Side-chain swaps in a minibinder against thioredoxin

The target is a eukaryotic thioredoxin: MVVKELTSKTDFDHAIQADKLVVIDFYATWCGPCRMISPYLEELSSDATLNEKGVLFYKVDVDKLADVAQEVGITAMPTFICYRKGKKVEELVGASKDRLKHMIEKNA

The starting design is a minibinder of 94 residues: HEEEEEEEESGLLSEEEYETFLRSSRRKLKKLFRELKGGDDDGLREAIRWAESQIRRVERLLEKNDDPDVREDLEIALSQFQFLIALLRRKLAN

Computed backbone of the complex, before any changes:
Amino acid sequence: MVVKELTSKTDFDHAIQADKLVVIDFYATWCGPCRMISPYLEELSSDATLNEKGVLFYKVDVDKLADVAQEVGITAMPTFICYRKGKKVEELVGASKDRLKHMIEKNA
Amino acid sequence: HEEEEEEEESGLLSEEEYETFLRSSRRKLKKLFRELKGGDDDGLREAIRWAESQIRRVERLLEKNDDPDVREDLEIALSQFQFLIALLRRKLAN
Repeated sequence: MVVKELTSKTDFDHAIQADKLVVIDFYATWCGPCRMISPYLEELSSDATLNEKGVLFYKVDVDKLADVAQEVGITAMPTFICYRKGKKVEELVGASKDRLKHMIEKNA
Repeated sequence: HEEEEEEEESGLLSEEEYETFLRSSRRKLKKLFRELKGGDDDGLREAIRWAESQIRRVERLLEKNDDPDVREDLEIALSQFQFLIALLRRKLAN
């Protein structure tokens, strides 16, 4: 129903293990495009079809979880990564609403 | 006789010139992100100065370019320079 903030590596490692599609928004508070696309990701997290499919939505502040961002290989923001059962399914760099929606729907 | 395209020096860059700038910057960014753990303080400060100069260049280019695809590429690069600086400053503080 909402995009949930992950605040520890333990929470991140646990969240990506889900048997459903997990969408993670890697963002920074100083990133303008990150702030502009954030309301759209929240809209997607409330989509009835995606919720019925069990899609889970999270976000990670790369300054607060810098070790996670480095381990994942994040260098640009926003970066959206889809996970399932701990495996990266697809990655999108940049703030394109259309590409974001397509990626999530394709993998859901 | 096609020298009107040379007005690009006055602040109007072709898409190919933006792409060349981004490609060279991306290569150095990849190296610097890879080497974060190994740098001494002087190297880290030099990398910060480099990234700060690239930010100023990208911000100037964003002011002059209205093409959405070019702007998206520039915004992605901007986020890379900014994140690199944040990581380098964190390392210097330790």

Nothing here was measured in an experiment, and every structure and effect on binding is a computational prediction.

The first candidate is S24R. Of the two, the starting design and this variant, neither is predicted to be the better binder. Position 24 lies in the binder's second helix, where neither the small serine nor the long, positively charged arginine keeps any steady contact with thioredoxin. The starting sequence remains the working design.

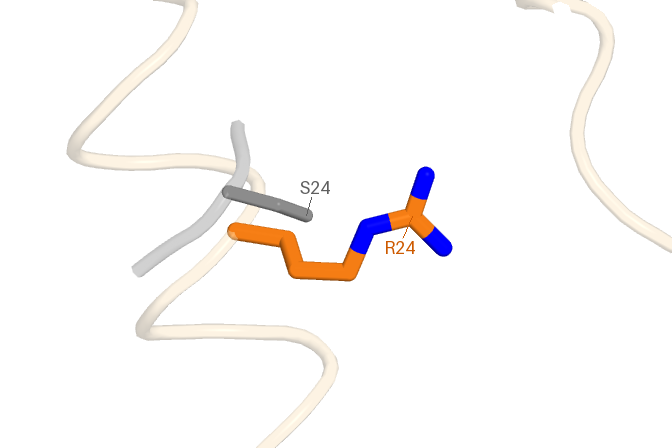
S24R on the binder, with the old side chain in gray, the new one in orange and no target residue near enough to be drawn (any that appear in close-ups are blue). These views use one predicted model apiece and draw its polar contacts as dashes; the text goes by what most predictions agree on, which may be fewer bonds.

The F83W variant gains predicted affinity. In the binder's fourth helix, F83 rests against the target's W30, V62, T75 and M77. Tryptophan keeps all of these, reaches the target's A66 and A69 as well, and forms a hydrogen bond to the backbone of its I74. The larger ring probably fills this mostly nonpolar site more completely, and its NH offers a hydrogen bond donor that phenylalanine lacks. The binder's Q80 loses its hydrogen bond to the target's T75, but the net effect is favorable, and F83W joins the working design.

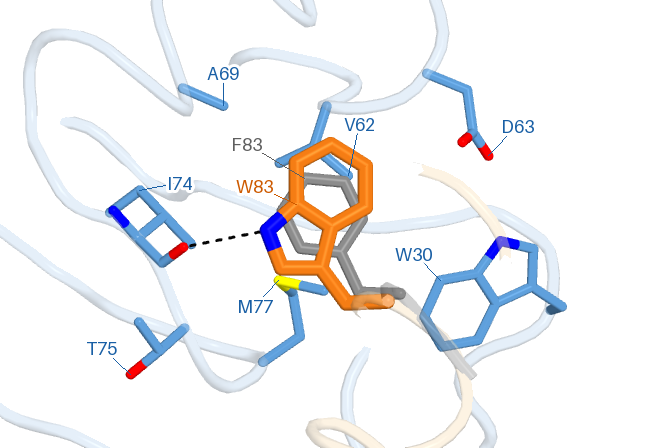
F83W among the target's W30, V62, D63, A69, I74, T75 and M77.

Next comes K30N, with no change in computed affinity. The lysine, in the binder's second helix, has no lasting contact with the target, and neither does the shorter, neutral asparagine. The working design keeps K30.

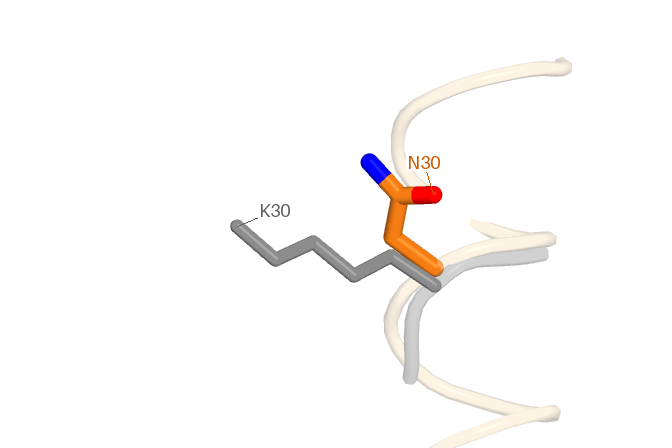
K30N, with no target residue close enough to show.

Swapping in G39M is expected to make a stronger binder. The contacts do not explain this, since position 39 is in a binder loop and neither residue touches thioredoxin steadily. Replacing a flexible glycine might restrain the loop, but that is only a guess. G39M is carried forward alongside F83W.

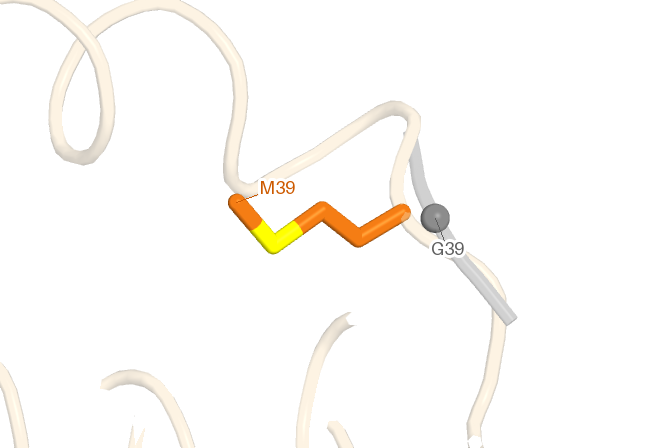
G39M, with no target residue in drawing range.

The next candidate is I76M, which diminishes predicted binding. From the binder's fourth helix, I76 lies against the target's V93 and G94, whereas methionine holds on to V93 alone. Both side chains are nonpolar, so the difference may be one of shape, with the compact, branched isoleucine fitting this surface better than a long, flexible chain. I76 stays.

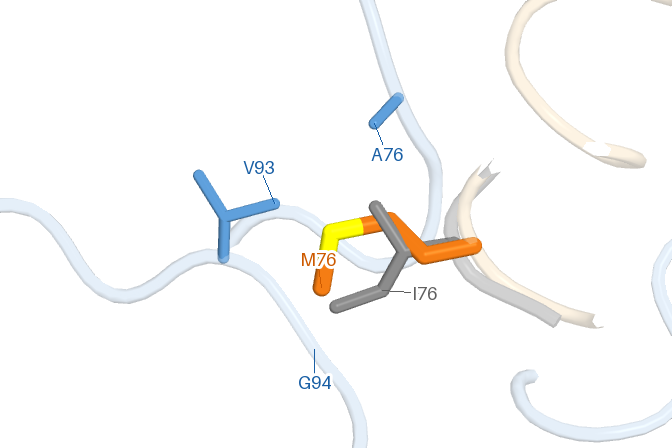
I76M beside the target's A76, V93 and G94.

Between the working design and the F33W variant, the predictions prefer the working design. F33 reaches from the binder's second helix to the target's T75. Tryptophan touches the same threonine, and the binder's S79 picks up a contact with the target's A76, so no lost contact accounts for the decline. Perhaps the bulkier ring, welcome at position 83, is harder to accommodate here.

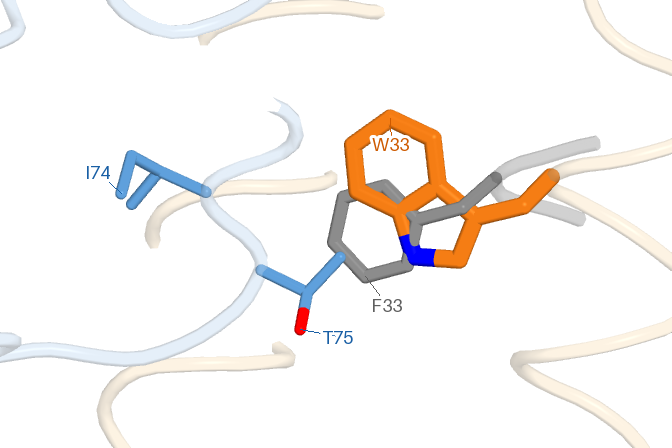
F33W near the target's I74 and T75.

The E75F variant keeps its predicted affinity. The binder's E75, in the fourth helix, leans on the target's P33, and phenylalanine does the same. Aromatic rings often sit well against proline, but this one finds no further partner and brings no evident advantage. The glutamate is retained.

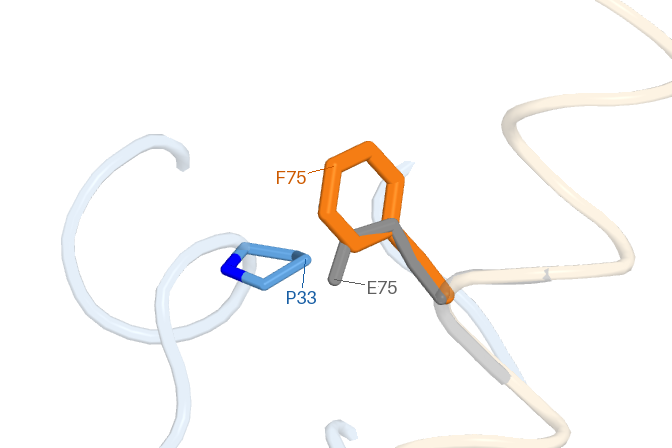
E75F next to the target's P33.

For D66T, the calculation shows essentially no change in affinity. This binder loop position makes no steady contact with the target as either aspartate or threonine, which may be why losing the negative charge matters so little. The working design is unchanged.

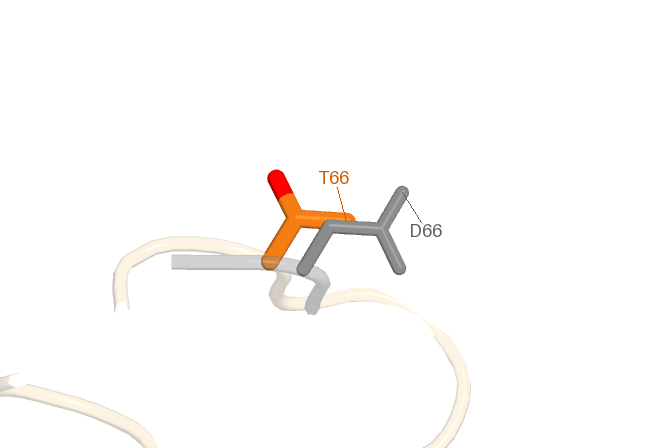
D66T, with no target residue near enough to appear.

Swapping in Q82K should leave an equally good binder, according to the prediction. Q82, in the binder's fourth helix, lies against the target's W30, and lysine preserves that contact. Both have a run of methylene groups that can rest on a tryptophan ring, which may count for more than the group at the tip. Q82 stays in place.

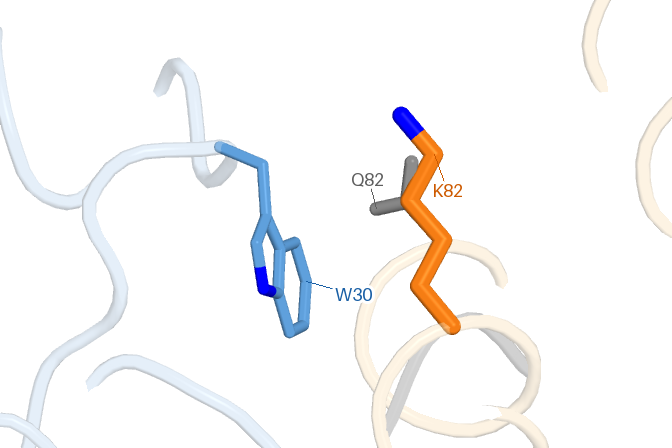
Q82K alongside the target's W30.

With F33H, modelled binding is diminished. Histidine still meets the target's T75, as phenylalanine does, so the pairing alone does not explain the loss. Its ring is smaller and more polar, and may make a poorer cover for the threonine's methyl group. The working design keeps F33.

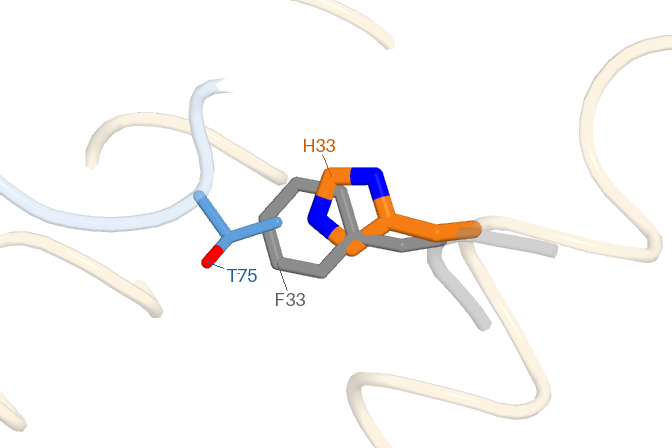
F33H beside the target's T75.

Of the working design and the L87M variant, the better predicted binder is the working design. L87 sits one turn beyond W83 in the binder's fourth helix and presses against the target's Q70. Methionine reaches Q70 too, leaving no obvious cause in the contacts, though its more flexible chain may cost more to hold in place than leucine's.

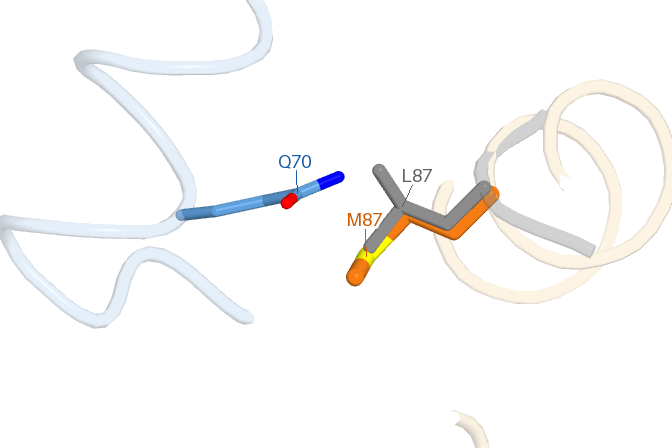
L87M next to the target's Q70.

The I76V variant holds about the same computed affinity. Valine touches the target's V93 but not G94, just as methionine did, yet without methionine's penalty. Losing the G94 contact therefore seems insufficient by itself to hurt. What valine shares with isoleucine is a compact nonpolar side chain that branches close to the backbone, and that may be what this site favors. With nothing gained, I76 remains.

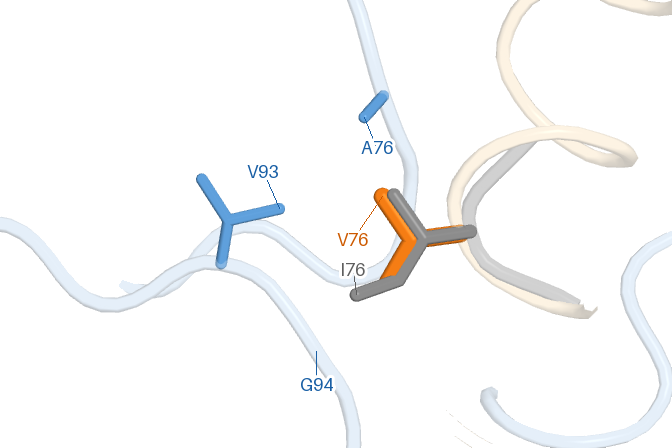
I76V with the target's A76, V93 and G94.

Trying F33L gives a loss in predicted affinity. Leucine only grazes the target's T75, where phenylalanine sits firmly against it. The replacement is still hydrophobic, so that property alone appears not to be enough, and the reach and flat face of the phenyl ring probably matter. The swap is dropped.

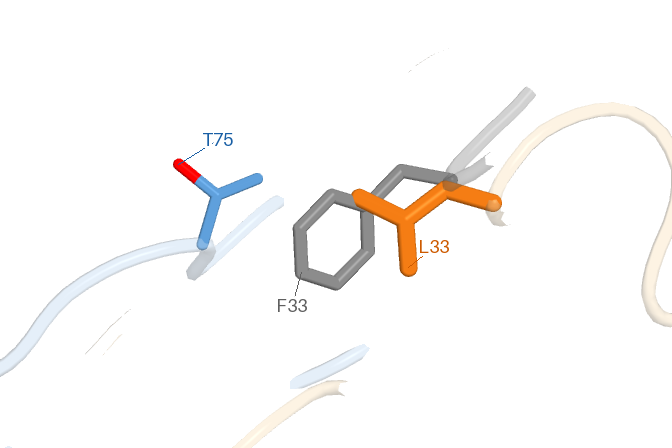
F33L near the target's T75.

Swapping in E72V is expected to leave a weaker binder. E72, in the binder's fourth helix, forms a salt bridge with R99 on a helix of the target. Valine is short and uncharged and has no steady contact with thioredoxin at all. The missing charge pair is the likely cause, and the working design holds on to E72.

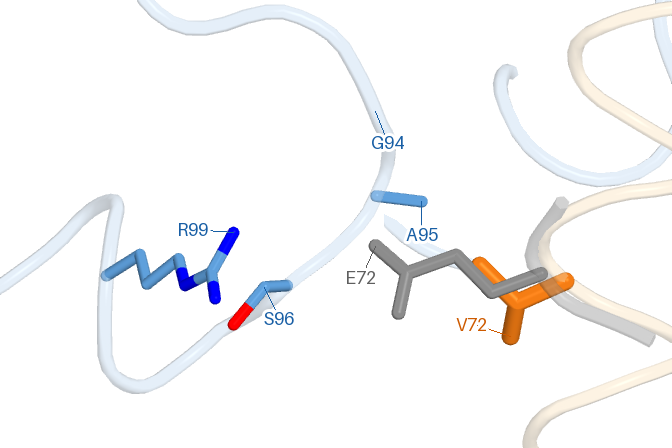
E72V facing the target's G94, A95, S96 and R99.

The next swap is L87G, and predicted binding is reduced by it. With no side chain, glycine gives up the leucine's contact with the target's Q70. Glycine also tends to destabilize helices, so the loss could come from the vacated space, a looser binder helix or both. L87 is kept.

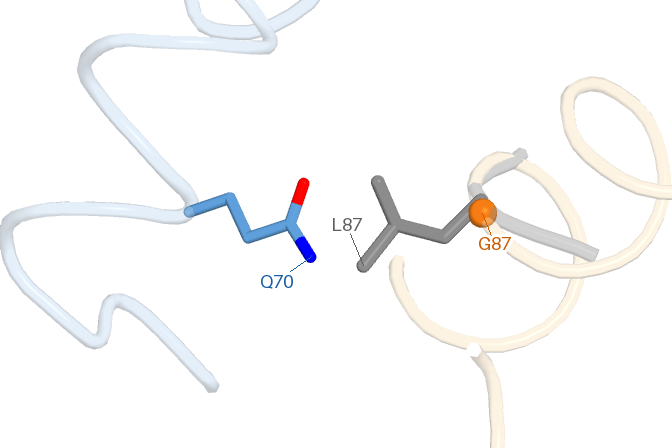
L87G beside the target's Q70.

Between the working design and the I76K variant, the working design is the better predicted binder by a wide margin. Lysine keeps the contact with the target's V93, loses G94 and adds the target's A76. These neighbors offer no opposite charge, so the likely problem is a charged group confined in a nonpolar patch. Lysine is also long and unbranched, like the methionine that fared poorly here. The isoleucine stays.

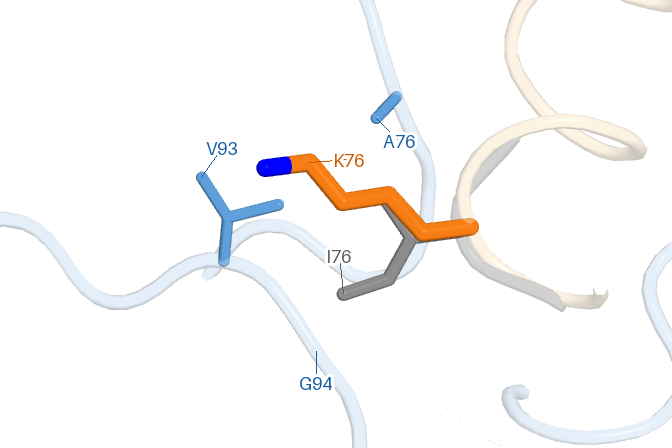
I76K among the target's A76, V93 and G94.

The E75D variant retains its modelled affinity. Aspartate is one methylene shorter than glutamate but still touches the target's P33. Since phenylalanine was also tolerated, this binder position seems fairly indifferent to size and charge. The working design continues with E75.

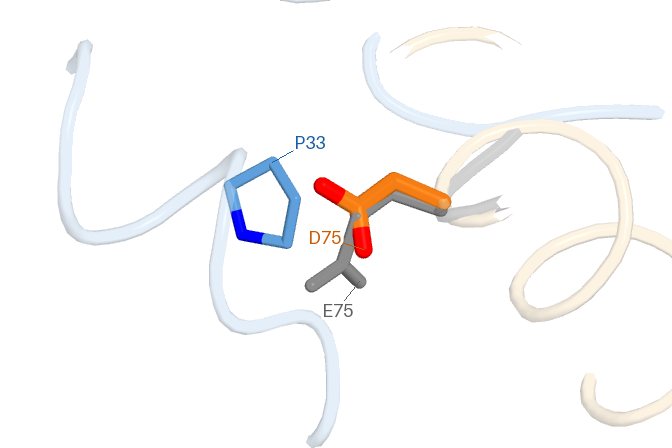
E75D against the target's P33.

Candidate A86R shows no clear change in predicted affinity. The alanine, in the binder's fourth helix, just brushes the target's D63. Arginine lies against both D63 and the target's W30, and forms a salt bridge with the aspartate. The added contacts bring no evident benefit, perhaps because taking water away from the charges and immobilizing a long side chain cost as much as the pairing returns. A86 is retained.

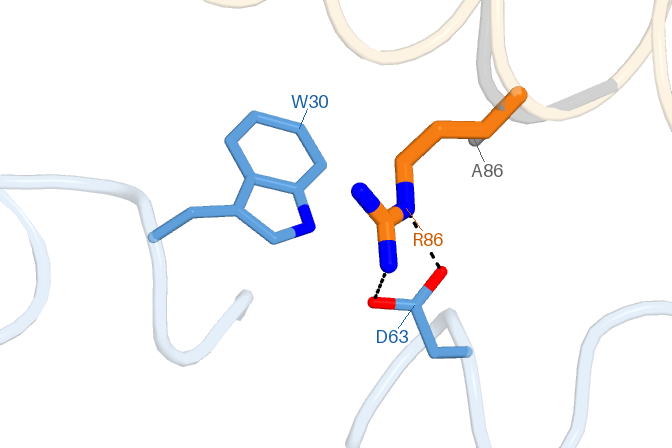
A86R with the target's W30 and D63.

Swapping in F33S is predicted to weaken the binder. The small, polar serine has no steady contact with the target, so phenylalanine's hold on T75 is gone. The binder's S79 gains a contact with the target's A76, as it did with F33W, and again this does not make up the difference. F33 stays.

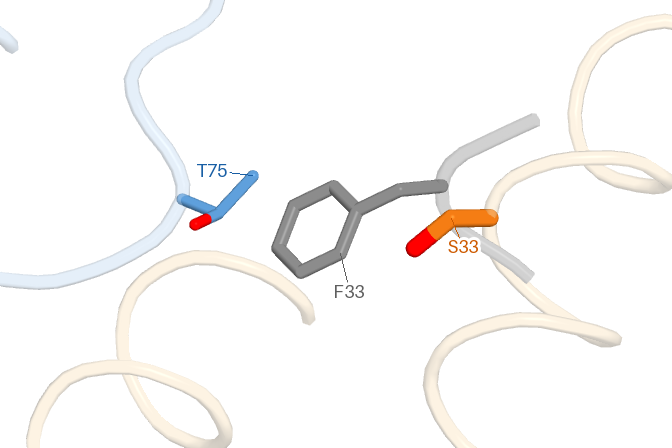
F33S near the target's T75.

The best design overall carries G39M + F83W. It is predicted to bind better than the starting design, and its interface is modelled with confidence.

Its sequence is: HEEEEEEEESGLLSEEEYETFLRSSRRKLKKLFRELKGMDDDGLREAIRWAESQIRRVERLLEKNDDPDVREDLEIALSQFQWLIALLRRKLAN

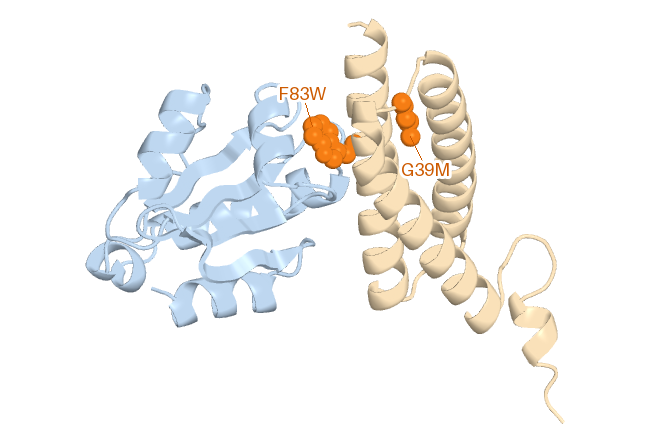
The whole final complex, with the target in pale blue, the binder in pale orange and the side chains that differ from the start as orange spheres.

Against this face of thioredoxin, the predictions favor a binder that makes most of its contacts from one helix, with closely fitted nonpolar side chains. Binder position 83 does better with tryptophan than with phenylalanine, filling the site around the target's W30, V62, A66, A69, T75 and M77 while hydrogen bonding to the backbone of I74. Position 76 wants a compact, branched residue, isoleucine or valine, against the target's V93. Position 87 prefers leucine to methionine or glycine at the target's Q70. From the second helix, position 33 favors phenylalanine on the target's T75 over every larger, smaller or more polar residue tried.

Among the polar contacts, the predictions favor keeping the binder's E72 paired with the target's R99, while an extra salt bridge from position 86 to the target's D63 adds nothing evident. The binder's S79 hydrogen bonds to the backbone of the target's M77, and its Q80 and R90 touch the target's A76 and A66 respectively, but none of these was tested by a swap. Binder positions 75 and 82 accept the alternatives tried, as do 24, 30 and 66, which make no steady contact. Methionine is favored over glycine at 39 for reasons the contacts leave open.

The predictions argue against long, flexible side chains at binder positions 76 and 87, glycine at 87, giving up the acid at 72 and replacing the phenylalanine at 33. Most of all, they argue against putting lysine at 76, where its charge meets a nonpolar patch of the target.